The target is a DUF3310 domain-containing protein from an unclassified Veillonella.

Target sequence: MNDNVNKPEYYNRGKIEVWEFIEDQGLDYHTGNAVKYIARAGFKDPSKEVEDLQKAIAFLDRKIKVLEGTTNVNTKITNFLDFTETLTSKQREFLENKFNVCVDMLSAAIDNCIREETMHAEKECIKWFHSMLTYSSLIKCKPVQQKVTDLFKELQDIGIF

Starting minibinder sequence: MSEEEQALLENIIAVVNKIRDGNLSFKQEGKVKVIKRRGKNFPDNPPLQKIVKMVVELGPIAFDDPDEEKMLKAADEIMDYINEVYQ

Computed backbone of the complex, before any changes:
Amino acid sequence: MNDNVNKPEYYNRGKIEVWEFIEDQGLDYHTGNAVKYIARAGFKDPSKEVEDLQKAIAFLDRKIKVLEGTTNVNTKITNFLDFTETLTSKQREFLENKFNVCVDMLSAAIDNCIREETMHAEKECIKWFHSMLTYSSLIKCKPVQQKVTDLFKELQDIGIF
Amino acid sequence: MSEEEQALLENIIAVVNKIRDGNLSFKQEGKVKVIKRRGKNFPDNPPLQKIVKMVVELGPIAFDDPDEEKMLKAADEIMDYINEVYQ
């Protein structure tokens, strides 16, 4: 017997369980959640089929917004990096200090988004993320790139990107 | 307790309270993922690690196969433990 005692039937109606599909295909937060709502629409609560489909659409719309914003920001930074090959020790220290401030402010803005769910907190996340990207693009080192990746993943998880 | 540990605890309390109030949106599910990731920064704090584990385990009960009785019991256990350790 497959031990899915705590797994809802509306995600496990066929040979492939919905969570397994999401993980197998590596779907991200937004697309994975959209698939989840599509799969359960009309089966968890027939009276809420339209609501579930609307939730799926909302996640897809959010993914499109993230891609449109991320693509624009990433393209701008990539072009800038093509022109900056070296840094002096003084330039590097200045940029690293500015980067670290952005990291601290973004981390706090993410905390505020977790606690408050306000438009102000979301705008602060976007503001500090863009500032952080600006400085990270000039530094070109692996620890900085890793920190950017980690914080971007947090922003994606809470629905900002 | 460091400022970073306190911030994580405050995030946990906020998310657990929203779940307990019936706010089961995908926003809360994503926040649990952030809590899990942030928790890895404090491996030498066993009470906080237990709290993070309890919050992660609340996710399936709250978001995937909601069981209101199990969800409320689990959320109350998290808050009770937090109050015992950090009261």

All structures and effects of substitutions described here are computed, not measured.

## Mutant 1

How is E4Q/N11D/N83D predicted to fare against the target, compared with the starting design? Far worse, with no reliable binding pose. The binder's Asn11, in helix 1, hydrogen-bonds to target Asp111 and Arg115 and rests against Ile114. An aspartate here may repel Asp111. Binder positions 4 and 83 have no steady contact to lose, and the start remains the working design.

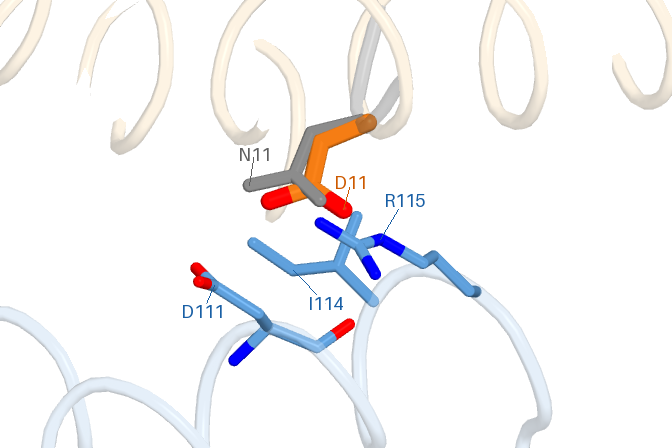
N11D overlaid on the earlier pose near target Asp111, Ile114 and Arg115, with the old side chain gray, the new one orange and target residues blue. Here and below, any dashes link polar atoms that lie close in one sampled model; a bond that most other predictions lack is treated as absent in the text.

## Mutant 2

Does A14E/K31R/V34A compromise predicted recognition? Yes, severely, and no convincing pose remains. In the working design, Ala14 lies against target Arg115. In helix 2, Lys31 pairs with target Glu117 and hydrogen-bonds to the Ile114 backbone, while Val34 touches target Ile114 and Glu154. Alanine could leave a gap there, but any of the substitutions may contribute.

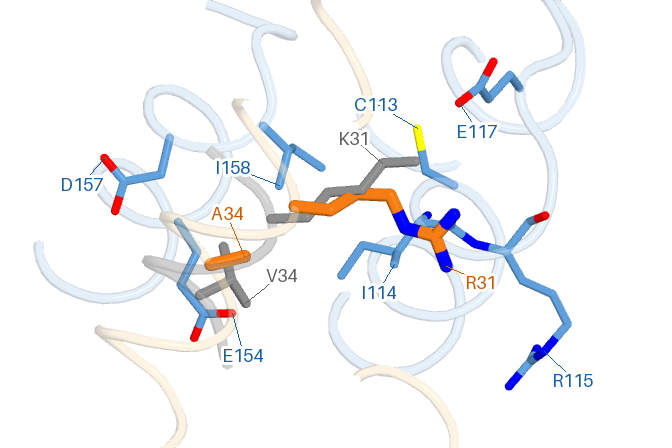
K31R and V34A near target Ile114, Glu117 and Glu154.

## Mutant 3

Is R37S/P60E/K70E expected to enhance affinity, reduce it or leave it unchanged? It enhances predicted affinity and becomes the working design. The binder's Arg37, in helix 2, forms a salt bridge with target Asp157 and leans on Glu154, whereas serine only grazes Glu154. Binder positions 60 and 70 make no steady contact before or after. The contacts do not explain the gain, but that salt bridge appears dispensable.

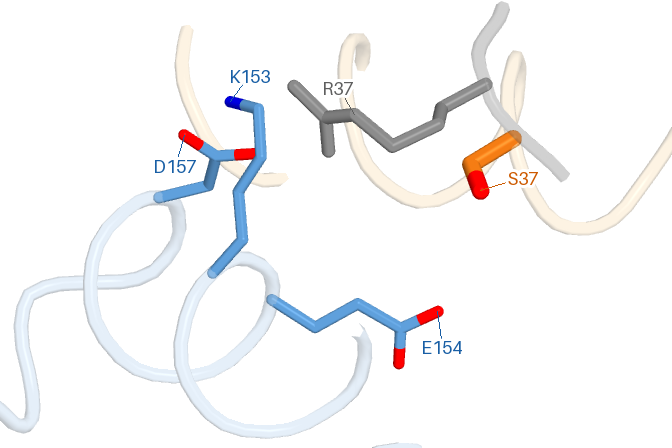
R37S beside target Lys153, Glu154 and Asp157.

## Mutant 4

How does Q6K/N11D/Q28T compare with the working design? It is predicted to fare far worse, with no dependable pose. Binder Gln6 has no steady contact, and Gln28 hydrogen-bonds to target Glu117. N11D again places a negative charge beside target Asp111, which makes it a suspect, though it is not tested alone.

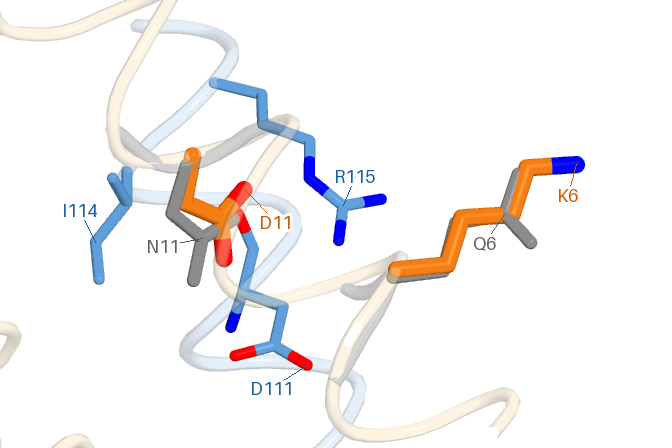
N11D and Q6K overlaid on the earlier pose, with target Asp111, Ile114 and Arg115.

## Mutant 5

Is F26E/Q28T/M71K predicted to compromise recognition? No, predicted recognition improves, and this becomes the working design. In helix 2, Phe26 packs against target Tyr29, Phe59 and Arg62, while its glutamate replacement only brushes target Tyr10, Lys44 and Asp157. Thr28 gives up the hydrogen bond to target Glu117, and position 71 has no steady contact either way.

The pose shifts, and the binder's Arg38 gains a hydrogen bond to target Ser107. This new seating may explain the gain, though no single substitution can take credit. Q28T is evidently tolerable here, which strengthens the suspicion of N11D in mutant 4.

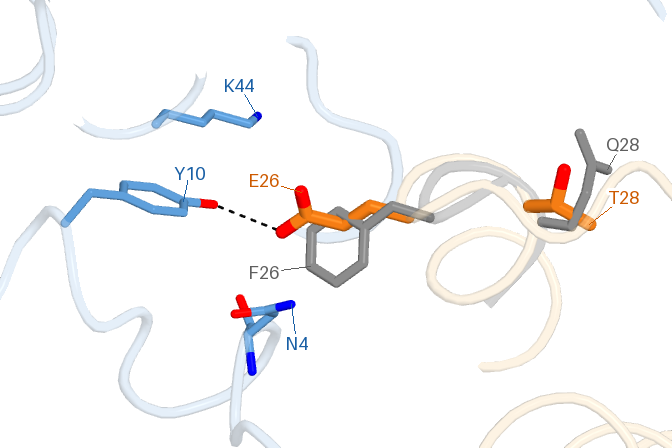
F26E and Q28T, with the old binder overlaid on the new pose near target Asn4, Tyr10 and Lys44.

## Mutant 6

What is the expected effect of E29V/R38F/D64Y on affinity? Strongly detrimental, leaving no credible pose. Besides bonding to target Ser107, the binder's Arg38 forms salt bridges with Asp111 and Glu154. Phenylalanine offers this acidic patch neither charge nor hydrogen bonds. That is the likeliest cause, since binder Glu29 and Asp64 lack steady contacts.

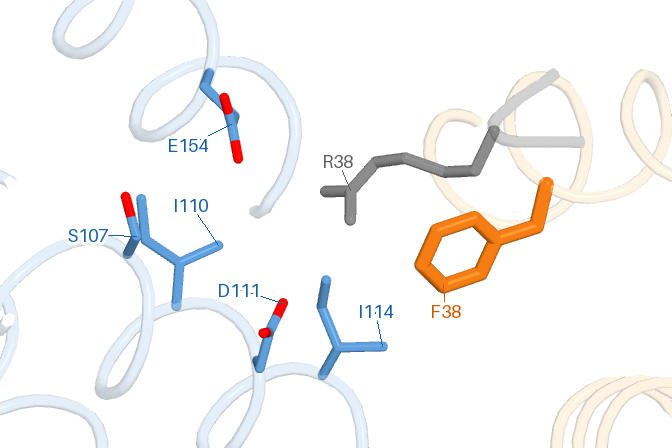
R38F among target Ser107, Asp111, Ile114 and Glu154.

## Mutant 7

How does N11W/A14E/E26H fare in the prediction? Far worse than the working design, and its placement is uncertain. Tryptophan cannot reproduce Asn11's hydrogen bonds to target Asp111 and Arg115, and may crowd them. Glutamate could in principle attract Arg115, yet both mutants carrying A14E fare poorly, so space may be limited. Binder Glu26 has only glancing contacts to lose.

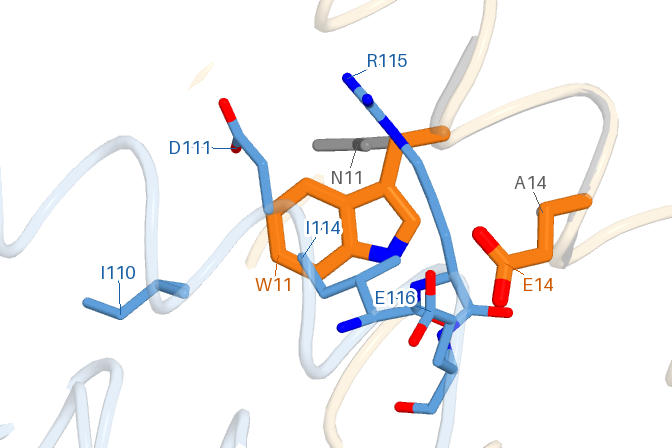
N11W and A14E overlaid on the earlier pose near target Asp111, Ile114 and Arg115.

## Mutant 8

Does K18M/R38H/F63H compromise modelled recognition? Yes, greatly, and no clear pose emerges. Binder Lys18 only skims target Ile114, Arg115 and Glu117, and Phe63 makes no steady contact. Histidine is shorter than Arg38 and usually neutral, so it probably cannot link target Asp111 and Glu154.

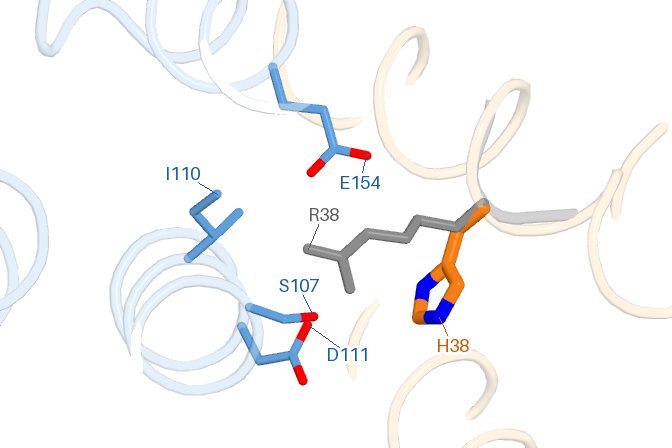
R38H overlaid on the earlier pose near target Ser107, Asp111 and Glu154.

## Mutant 9

Is E10Q/K31M/R38S predicted to be enhancing, neutral or detrimental for affinity? Highly detrimental, with no trustworthy pose. Each substitution removes a charge used in a salt bridge: binder Glu10 pairs with target Arg115, Lys31 with Glu117, and Arg38 with Asp111 and Glu154. Their separate costs cannot be untangled.

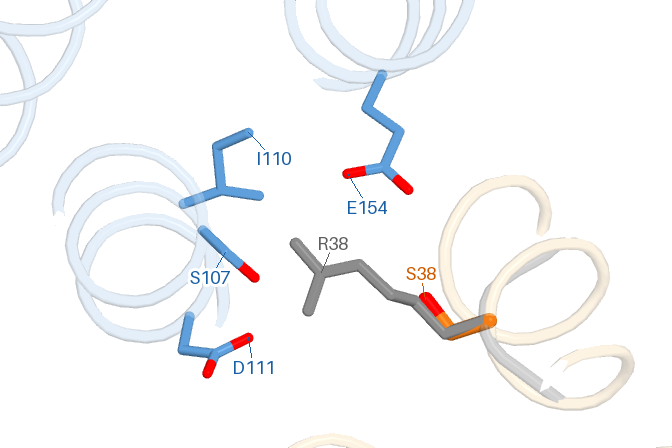
R38S overlaid on the earlier pose near target Ser107, Asp111 and Glu154.

## Mutant 10

How does E10L/E29K/G30K measure up to the working design? It is predicted to fare much worse, without a reliable pose. Leucine cannot keep Glu10's salt bridge to target Arg115. Binder Gly30 lightly touches target Asp157 and Ile158, so lysine may not fit despite its suitable charge. Binder Glu29 has no steady partner.

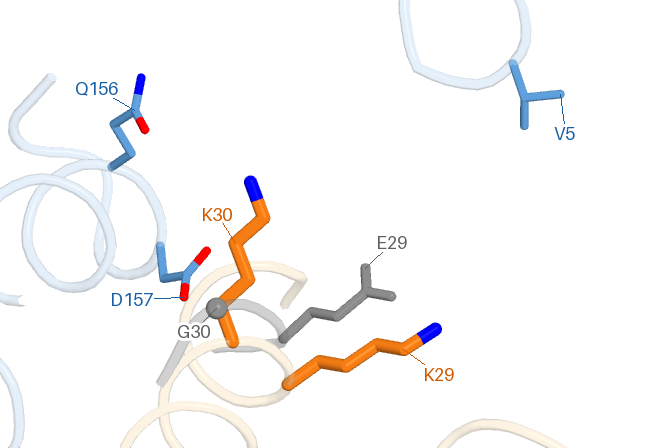
G30K and E29K with target Val5, Gln156 and Asp157.

## Mutant 11

Is A7I/K27H/S37A expected to compromise recognition? Yes, predicted recognition falls sharply. The binder's Ala7 hydrogen-bonds through its backbone to target Arg115, whereas isoleucine packs against Asp111 instead. Lys27 forms a salt bridge with target Glu122, whereas histidine lies against Ile158 and Gly159. Ala37 loses serine's faint contact with target Glu154.

Elsewhere, binder Glu10 loses its salt bridge, and Arg38 loses its bond to target Ser107 and its packing on Glu154. The new packing apparently cannot repay these losses.

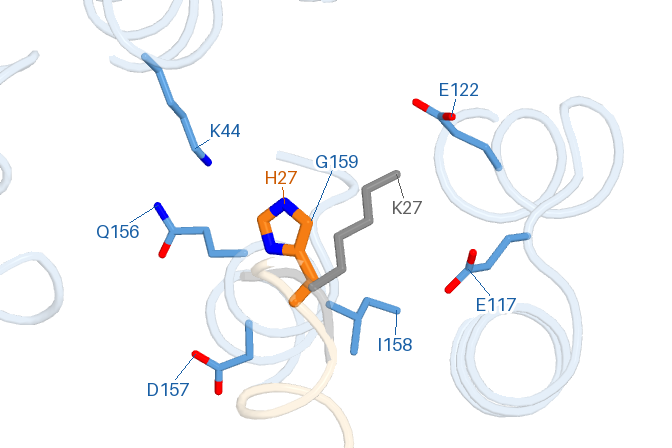
K27H near target Glu122, Ile158 and Gly159.

## Mutant 12

Which way does E10P/V34T/R38M move predicted affinity? Far downward, and no convincing pose remains. Proline removes Glu10's charge and may distort helix 1. Threonine brings a hydroxyl to where Val34 meets the nonpolar target Ile114. Methionine is long like Arg38 but cannot form its salt bridges.

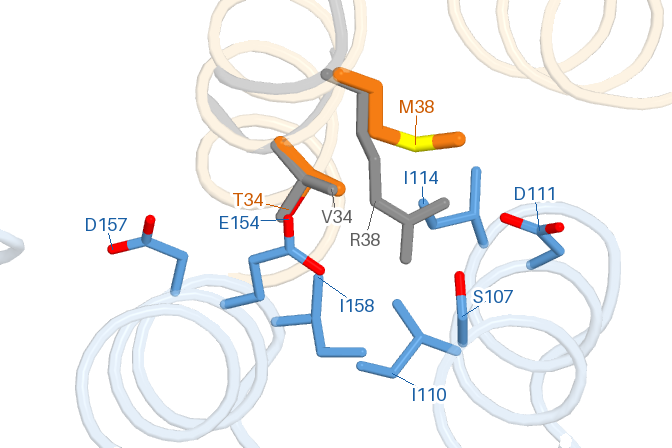
R38M and V34T overlaid on the earlier pose near target Asp111, Ile114 and Glu154.

## Mutant 13

How is N11K/A14F/R38K expected to fare against the target? Far worse than the working design, with no dependable pose. Lys11 and Phe14 are larger than the residues they replace, and may crowd target Arg115. Lysine keeps Arg38's charge but lacks the broad guanidinium group that reaches several partners. With helix 1 also altered, whether charge alone would suffice stays open.

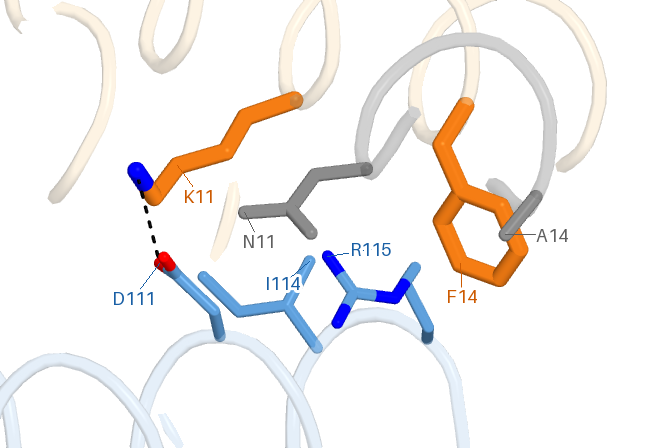
N11K and A14F beside target Asp111, Ile114 and Arg115.

## Mutant 14

Does K27D/R38Q/L72Q impair predicted recognition? Yes, heavily, leaving the placement uncertain. Aspartate at binder position 27 could repel target Glu122, which lysine attracts. Glutamine can hydrogen-bond but lacks Arg38's charge for target Asp111 and Glu154. Binder Leu72 has no steady target contact.

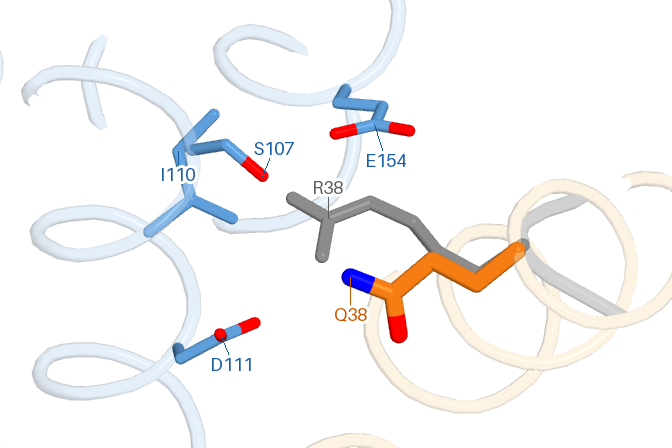
R38Q overlaid on the earlier pose near target Ser107, Asp111 and Glu154.

## Mutant 15

How would you classify the effect of G30H/K31W/V34Y on predicted affinity? Strongly detrimental, with no credible pose. Bulky rings on helix 2 may crowd the surface around target Ile114, Glu154 and Ile158. Tryptophan also cannot replace Lys31's salt bridge to target Glu117.

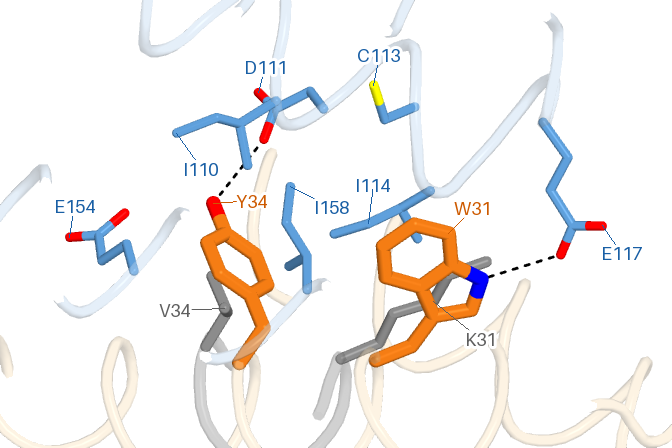
V34Y and K31W near target Ile114, Glu117, Glu154 and Ile158.

## Mutant 16

How does E26F/E70K/K71M fare beside the working design? It is predicted to fare worse. These reversions restore starting residues, but Phe26 does not recover its original packing and only grazes target Asp157. Binder positions 70 and 71 still make no steady contact, while Arg38 loses its hydrogen bond to target Ser107. That bond thus tracks the better prediction, though the responsible substitution is not isolated.

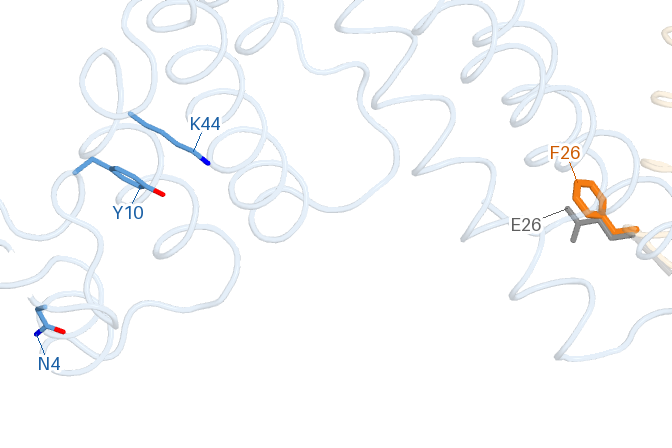
E26F with target Asn4, Tyr10 and Lys44.

## What the predictions favor

The best design is mutant 5, which carries F26E/Q28T/R37S/P60E/K70E/M71K. It is predicted to bind far better than the start, with a confidently modelled interface.

Final sequence: MSEEEQALLENIIAVVNKIRDGNLSEKTEGKVKVIKSRGKNFPDNPPLQKIVKMVVELGEIAFDDPDEEEKLKAADEIMDYINEVYQ

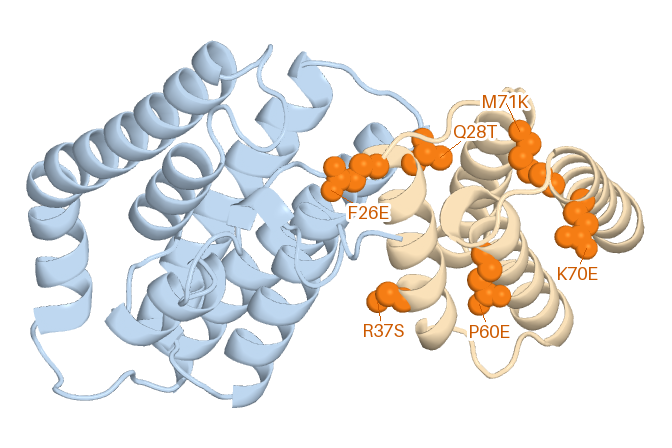
The final complex, with the target pale blue, the binder pale orange and side chains that differ from the start as orange spheres.

Helices 1 and 2 of the binder carry the interface. On helix 1, the predictions favor small alanines at 7 and 14, an acidic Glu10 facing target Arg115, and a neutral, hydrogen-bonding Asn11 between target Asp111 and Arg115.

On helix 2, they favor positive side chains facing the target's acids: Lys27 for Glu122, Lys31 for Glu117, and Arg38 for Asp111 and Glu154, with its additional bond to Ser107. Compact, nonpolar Val34 packs against target Ile114 and Glu154, and Lys33 rests against Asp157. The starting contacts of binder Phe26, Gln28 and Arg37 appear expendable.

The predictions argue against replacing Arg38 or Asn11, removing the charges at 10, 27 and 31, or adding bulk at 7, 14, 30 and 34. Because the substitutions come in groups, each of these preferences is an inference.